# Designing a minibinder against a Bacillota PPM-type phosphatase

The starting design was an 80-residue helical minibinder that met its target through a loop and the helices around it. The target was a PPM-type phosphatase domain-containing protein from unclassified Bacillota, possibly just one domain of it. All structures and effects on binding here are computational judgments, not measurements.

Target sequence: MDVGARTHVGKVRRNNEDGYLVRDGLLAVADGMGGHRAGEVASGTVLAVLRDYPFGAGEPAAELEQAMRAAHAKVRQLATEDASMAGMGTTLTVALVCPGRVHVGHVGDSRLYLWRQGQLRQMTADHSVAAELLRAGQIDEEAARVHPHRHVLTRAIGAVPELEIDLLEFPLEAGDGLLLCTDGLSSLLDEDDMLRVLVEHSTAQAAADALVQLALARGGIDNVTVVVARPD

Starting design: SKEEILEEFRELIREVKEEQEETGNPRILSHEILKRLIRIAKKAGITLKEIDEIFLEATKEGGDDSIIKFVERIQEKALQ

In silico complex, binder last:
Amino acid sequence: MDVGARTHVGKVRRNNEDGYLVRDGLLAVADGMGGHRAGEVASGTVLAVLRDYPFGAGEPAAELEQAMRAAHAKVRQLATEDASMAGMGTTLTVALVCPGRVHVGHVGDSRLYLWRQGQLRQMTADHSVAAELLRAGQIDEEAARVHPHRHVLTRAIGAVPELEIDLLEFPLEAGDGLLLCTDGLSSLLDEDDMLRVLVEHSTAQAAADALVQLALARGGIDNVTVVVARPD
Amino acid sequence: SKEEILEEFRELIREVKEEQEETGNPRILSHEILKRLIRIAKKAGITLKEIDEIFLEATKEGGDDSIIKFVERIQEKALQ
Repeated sequence: MDVGARTHVGKVRRNNEDGYLVRDGLLAVADGMGGHRAGEVASGTVLAVLRDYPFGAGEPAAELEQAMRAAHAKVRQLATEDASMAGMGTTLTVALVCPGRVHVGHVGDSRLYLWRQGQLRQMTADHSVAAELLRAGQIDEEAARVHPHRHVLTRAIGAVPELEIDLLEFPLEAGDGLLLCTDGLSSLLDEDDMLRVLVEHSTAQAAADALVQLALARGGIDNVTVVVARPD
Repeated sequence: SKEEILEEFRELIREVKEEQEETGNPRILSHEILKRLIRIAKKAGITLKEIDEIFLEATKEGGDDSIIKFVERIQEKALQ
């Protein structure tokens, strides 16, 4: 797959606490949180654990879960060793791309989309109070997006003692693409916006750059990070 | 009963405060606690739409006490 990635601090935030990982067959985004720049440490730590994890020895879904639980344990260890990092955590959305299949591990409100046959579909479910209420059938998507301080997460790597991970998998068909992003993109662009940019750019890197630029043009209110994977 | 529901809310508020002290992060309300809050609120006759409206109002100004405000306002609604 042709892979491109871009991260940007945005126009409002002073620090970029997002991160991404692109390794052969492994794609991830993380949105860090915590005071005193601890969010950078949290997101960086989880991505480093994933980067160094020895995938390929066993079942992909089990290895992905183990890698994410190891990342969780490492963030918690660092937070107990340094009081300035207490309460730090991060979202983490990971795609492990295998022959004909994608395995996804997901915690938080970053997102993974499947690009298939001219359509973009969100495959992950956001772990936020707003998204839980939406899924219960009580609010529509526009109502869930209009409150600018609705960043109350229900799950995050490192921040809670017991980690719940969403694990999913789906077939990877010829012509499929993937888009991973933090909420700095998805809060400003809907699926039609994202799809238009993906179609208009012939390389994954050009598409990633254009997605970030569109988010910046629409206010750049948060850190923004994208990973685009296109068919070769 | 109403007294049983109010006692469940008192216990829940205590647990939310303990969770915030333990995590040190006021922006997280664990999935487990949220599920309990929804269950208790429904026993009190509070709709999910009302829960969302209260959440929006409690969080619209931001701040570290938004989650506590959210839970306390659900409890207050249950008293009506």

Binder T23 and N25 hydrogen-bonded to target G87, while loop residues R27 and L29 paired backbone to backbone with target L153. Helices 2 to 4 covered the target surface around V129, L133, Q138 and V152. Below, residues belong to the binder unless marked as the target's.

## 1. L34F

Predicted binding was essentially unchanged. In helix 2, phenylalanine kept leucine's contacts with target V129 and E132 and added target T154. Some packing by N25 and L29 was lost, perhaps offsetting this.

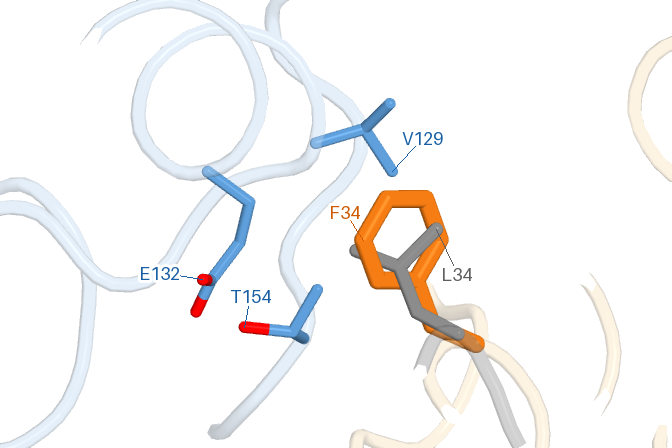
L34F beside target V129, E132 and T154, with the old side chain gray, the new one orange and target residues blue. Throughout, dashed lines are the polar contacts of just the one model drawn; the text follows the consensus of the predictions, so the two can differ.

## 2. N25S, I51K, D52E, K60V

These changes gave a predicted loss. They shortened N25 at target G87 and put a charge at position 51, near hydrophobic target L133. The variant could not be placed reliably, so the cause stayed open.

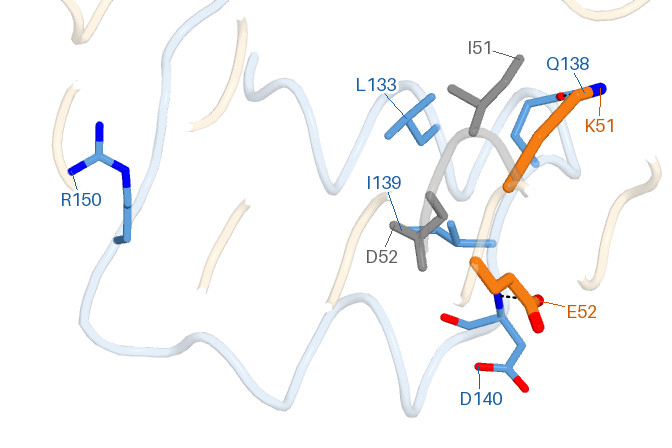
D52E and I51K near target L133, Q138 and I139.

## 3. L34F, I38W, L56H, T59L

Predicted binding was greatly reduced, with no dependable pose. L34F had been tolerated alone, which pointed to the other changes or their combination. Tryptophan may have been too bulky where I38 had only grazed target L133.

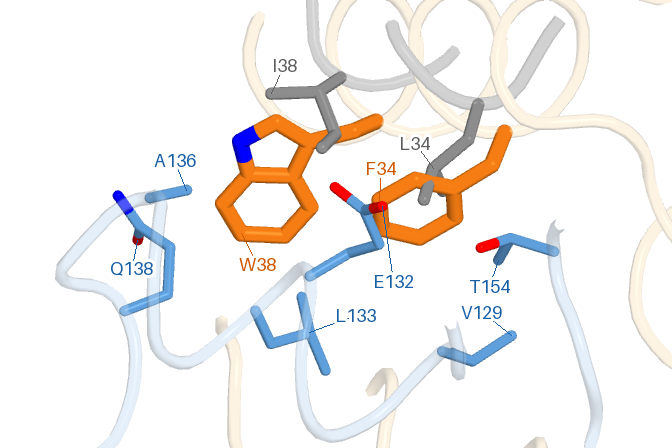
L34F and I38W near target V129, E132, L133 and A136.

## 4. K49R

This change made little predicted difference. Arginine kept the positive charge in helix 3, but the backbone hydrogen bond to target Q138 disappeared without replacement, suggesting that it had mattered little.

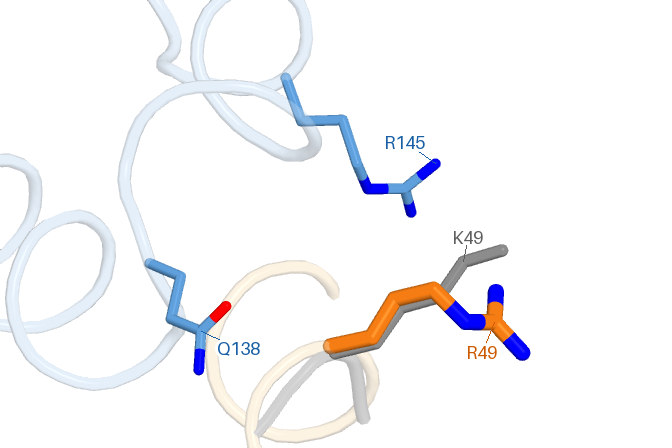
K49R with target Q138 and R145.

## 5. D52E

Predicted binding stayed level. In helix 3, aspartate had rested against target L133 and I139. The longer glutamate kept the same charge and only the first of those contacts.

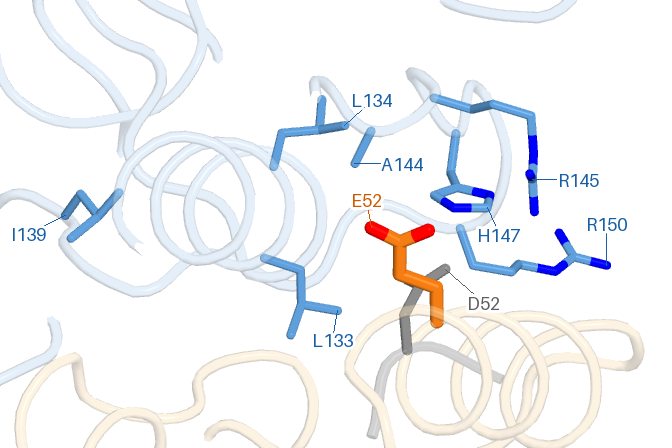
D52E near target L133 and I139.

## 6. N25Q, L29V, L48A, K60E

This variant was predicted to weaken binding. Q25 added target M33, but the smaller V29 and A48 gave up target V129 and A136, respectively. Backbone hydrogen bonds from positions 60 and 31 to target H149 and T154 also went. Thinner hydrophobic packing may have contributed, though no change was isolated.

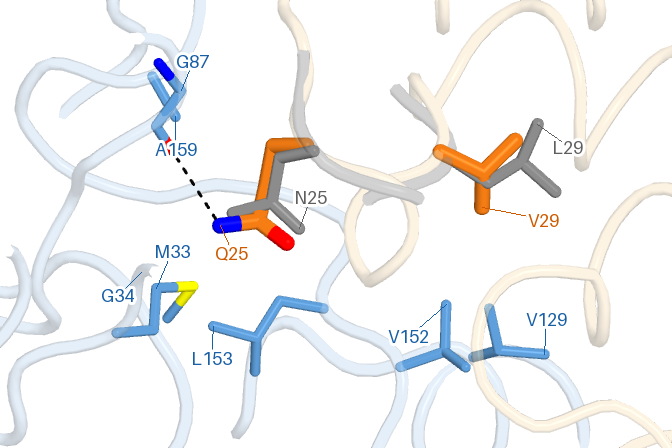
L29V and N25Q with target M33, G87, V129 and L153.

## 7. H31F, K49E, L56R, G62A

A large predicted loss followed, and the pose was uncertain. Phenylalanine could not supply the side-chain hydrogen bond that H31 had made to target E132, but the altered charges in helix 3 or the loss of a flexible loop glycine could also have mattered.

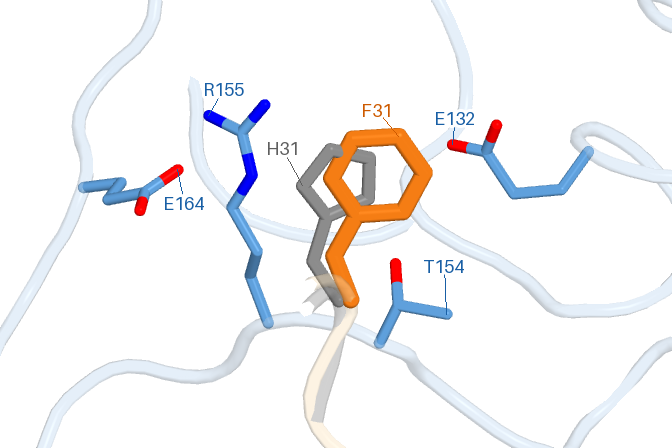
H31F near target E132, T154, R155 and E164.

## 8. L56Y

The predicted effect was neutral. Tyrosine in helix 3 kept leucine's contact with target H147 and extended to target P148, without evident benefit. The starting design remained the current lead.

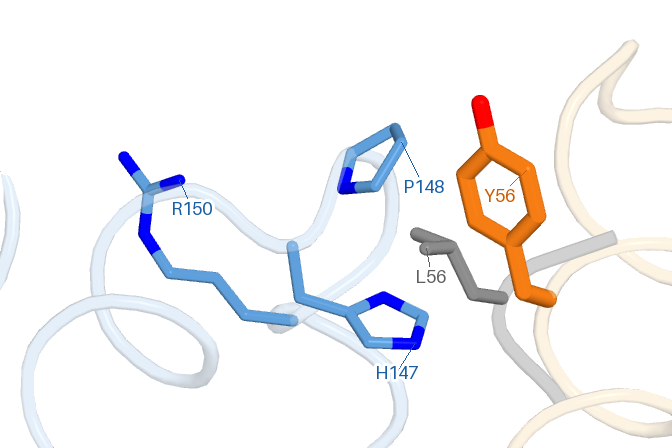
L56Y beside target H147, P148 and R150.

## 9. A41L

This change was predicted to strengthen binding greatly, and the variant became the current lead. Alanine in helix 2 had made no lasting contact, whereas leucine reached target Q138.

The binder also shifted. I38 settled against target A136, and F55 left target V129 and V152. D52 left target L133 and hydrogen-bonded to the backbone of target D140, bringing two negative charges close. The gain may therefore have come from the new seating as well as from leucine's reach.

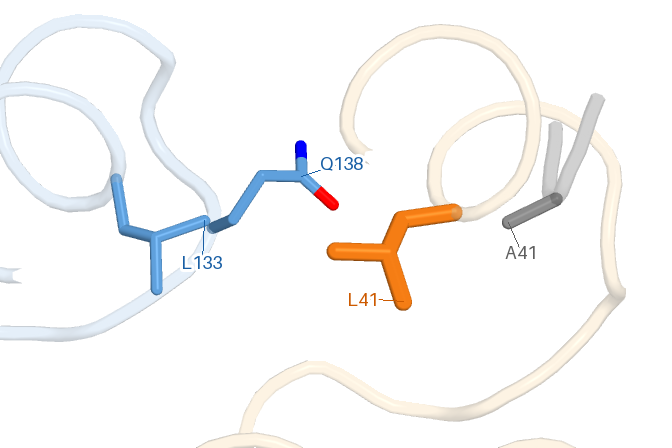
A41L with target L133 and Q138.

## 10. I28L

Against the new lead, predicted binding was reduced. This loop residue kept target L153 and A159 but traded target M33 for R155 and V160, while N25 stopped packing against target G87. Isoleucine's branch near the backbone may have held the loop in a better shape.

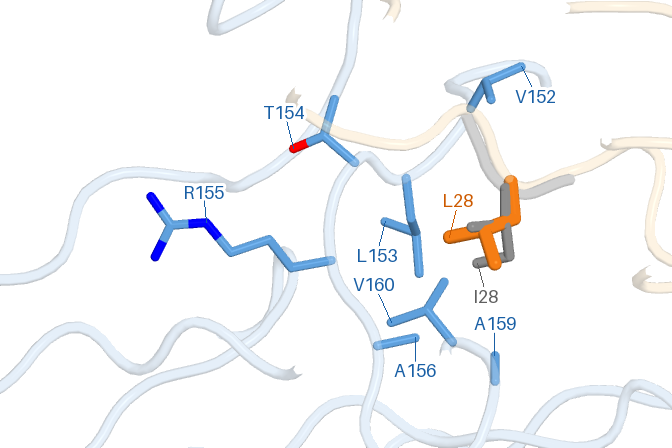
I28L among target L153, R155, A159 and V160.

## 11. T23V, S30P, I38V, K60M

Together these produced a large predicted loss. V38 still met target A136, but positions 23 and 60 lost their backbone hydrogen bonds to target G87 and R150. I28 and L56 also lost packing. Proline may have distorted the loop, although its effect was not separated from the others.

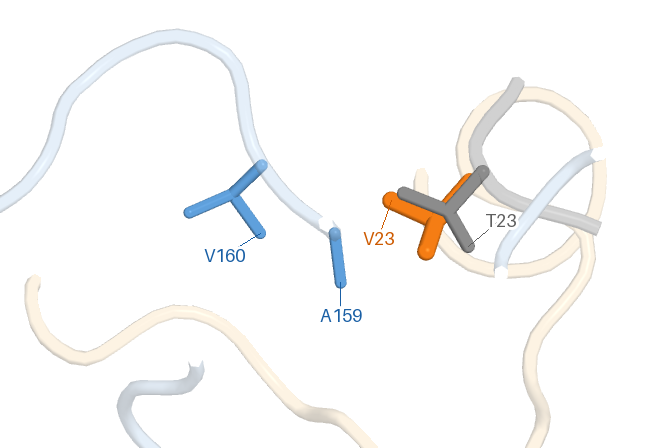
T23V near target A159 and V160.

## 12. L34K

Predicted binding fell sharply. Leucine had lain against target V129 and E132, and lysine yielded no trustworthy pose. Since phenylalanine had been tolerated in the starting design, this site probably needed a hydrophobic side chain despite the nearby acid.

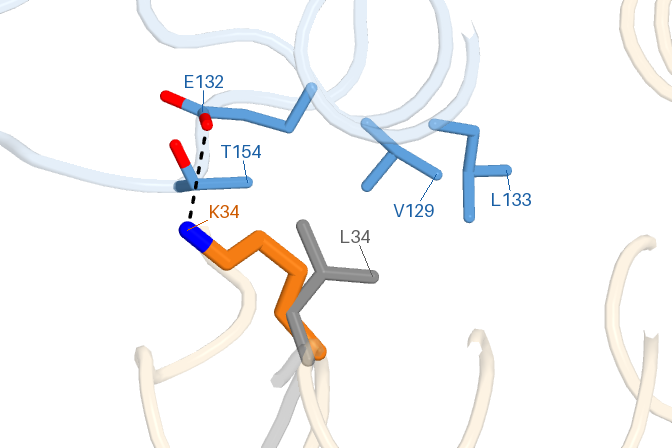
L34K beside target V129, E132 and L133.

## 13. L56M

This was a predicted gain, and L56M joined A41L in the current lead. Methionine touched target A143 and V146, just as leucine had in the shifted pose. Elsewhere, I38 gained target L133 and T59 lost target H147. The flexible chain may have fitted more closely, but the contacts did not clearly explain the gain.

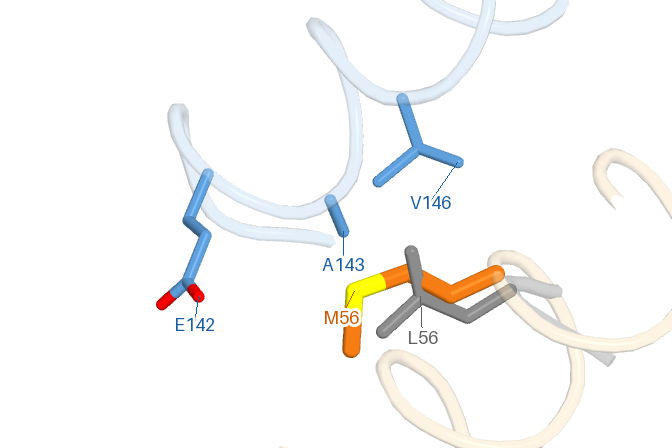
L56M with target E142, A143 and V146.

## 14. R27F

The change was predicted to weaken binding substantially and was not kept. Phenylalanine preserved the loop's backbone bond to target L153 and added packing against target R150. However, H31 lost a hydrogen bond to target E164, and K60 lost its hold on target H147 and R150. These losses may have outweighed the new contact in this setting.

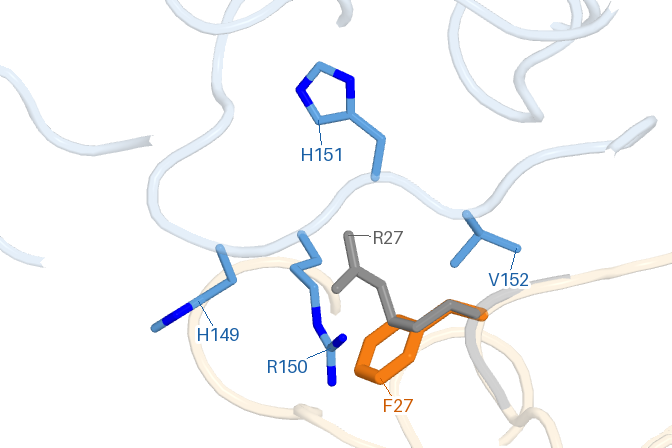
R27F near target H149, R150, H151 and V152.

## 15. R27F, H31T, I51V, D52S

Predicted binding improved, and all four changes entered the current lead. F27 again lay against target R150. T31 gave up the bond to target E164, and V51 stayed peripheral. S52 lost some packing but kept target I139 and the hydrogen bond to the backbone of target D140, now without a like charge. L34, L48 and M56 gained target L133, I139 and E142, respectively.

Relief of charge repulsion was a plausible contributor, but D52S was never tested alone. The H31 and K60 contacts lost in variant 14 were missing here too, so they were not indispensable, and the outcome with F27 evidently depended on the accompanying changes.

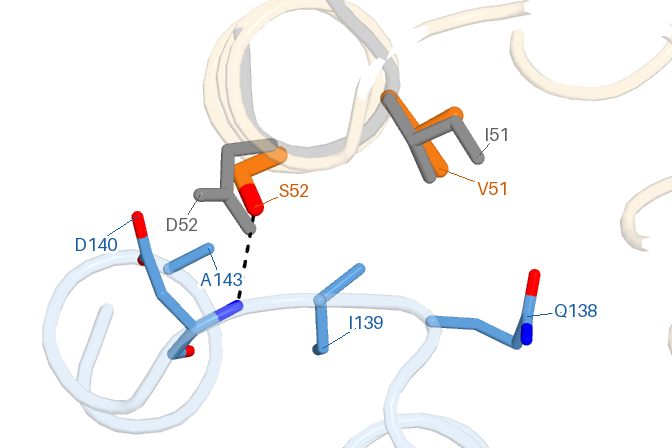
D52S and I51V beside target Q138, I139, D140 and A143.

## 16. L34F, L41R, M56E, F70L

The result was a large predicted loss, with no reliable placement. Charged residues replaced L41 at target Q138 and M56 at target E142, A143 and V146, where glutamate might have been repelled. L34 and F70, both touching target L133, also changed size. Any of these could have contributed.

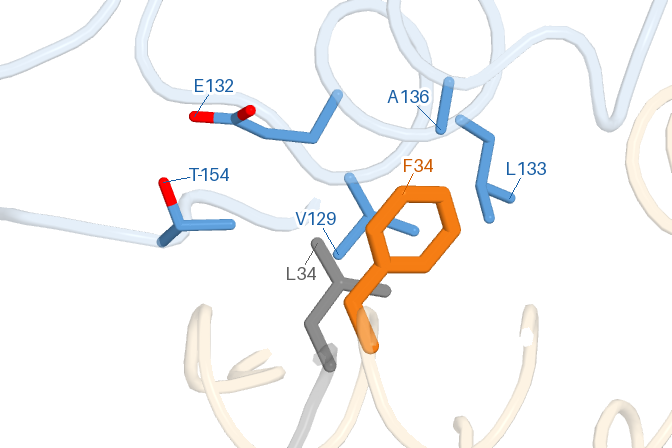
L34F, with the variant laid onto the earlier design's pose, near target V129, E132 and L133.

## 17. F27Y

Predicted binding was about the same, and the current lead kept F27. Tyrosine retained the packing against target R150 and the backbone bond to target L153, while its hydroxyl found no new partner.

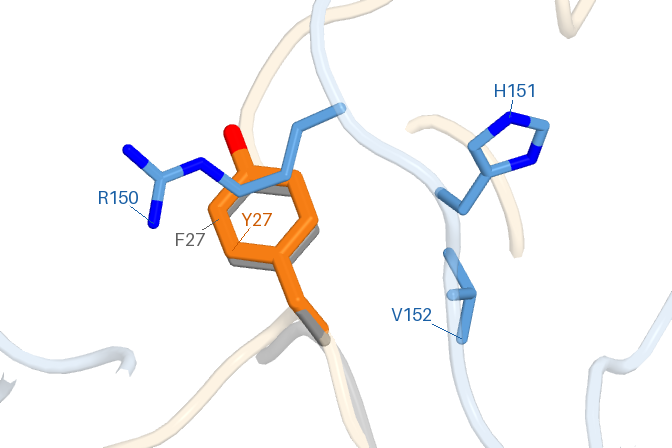
F27Y with target R150, H151 and V152.

## The final design

Variant 15 was the best overall, carrying R27F, H31T, A41L, I51V, D52S and L56M. Its interface was modelled with confidence, and its predicted binding was far better than the starting design's.

Final sequence: SKEEILEEFRELIREVKEEQEETGNPFILSTEILKRLIRILKKAGITLKEVSEIFMEATKEGGDDSIIKFVERIQEKALQ

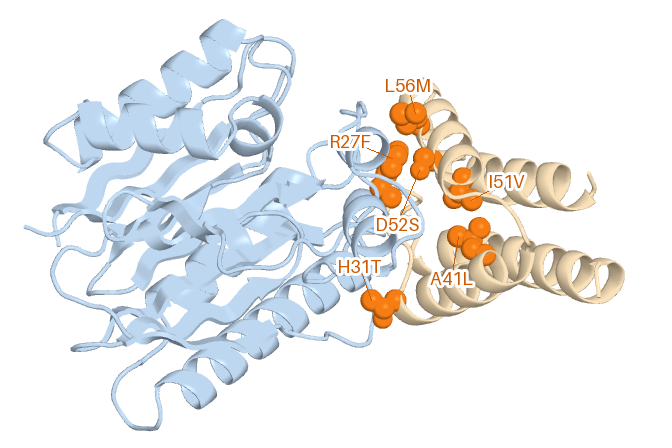
The whole final complex, with the target pale blue, the binder pale orange and side chains that differ from the start as orange spheres.

## What this target wants from a binder

The predictions favored a hydrogen-bonded loop next to a broad hydrophobic face. T23 and N25 held target G87, and positions 27 and 29 paired with the backbone of target L153. Isoleucine was preferred to leucine at 28. An aromatic residue at 27 suited target R150, but fared well only alongside T31, V51 and S52.

On the helices, the predictions favored a hydrophobic residue at 34 against target V129, leucine at 41 to reach target Q138, and methionine at 56 against target A143 and V146. I38, L48, F55, I67 and F70 completed this face. A small, neutral hydrogen-bonding residue at 52 appeared to suit target D140.

The predictions argued against lysine at 34, leucine at 28 and R27F alone. With less certainty, because the changes came in groups, they also disfavored charges at 41 and 56, proline at 30, and smaller side chains at 29 and 48.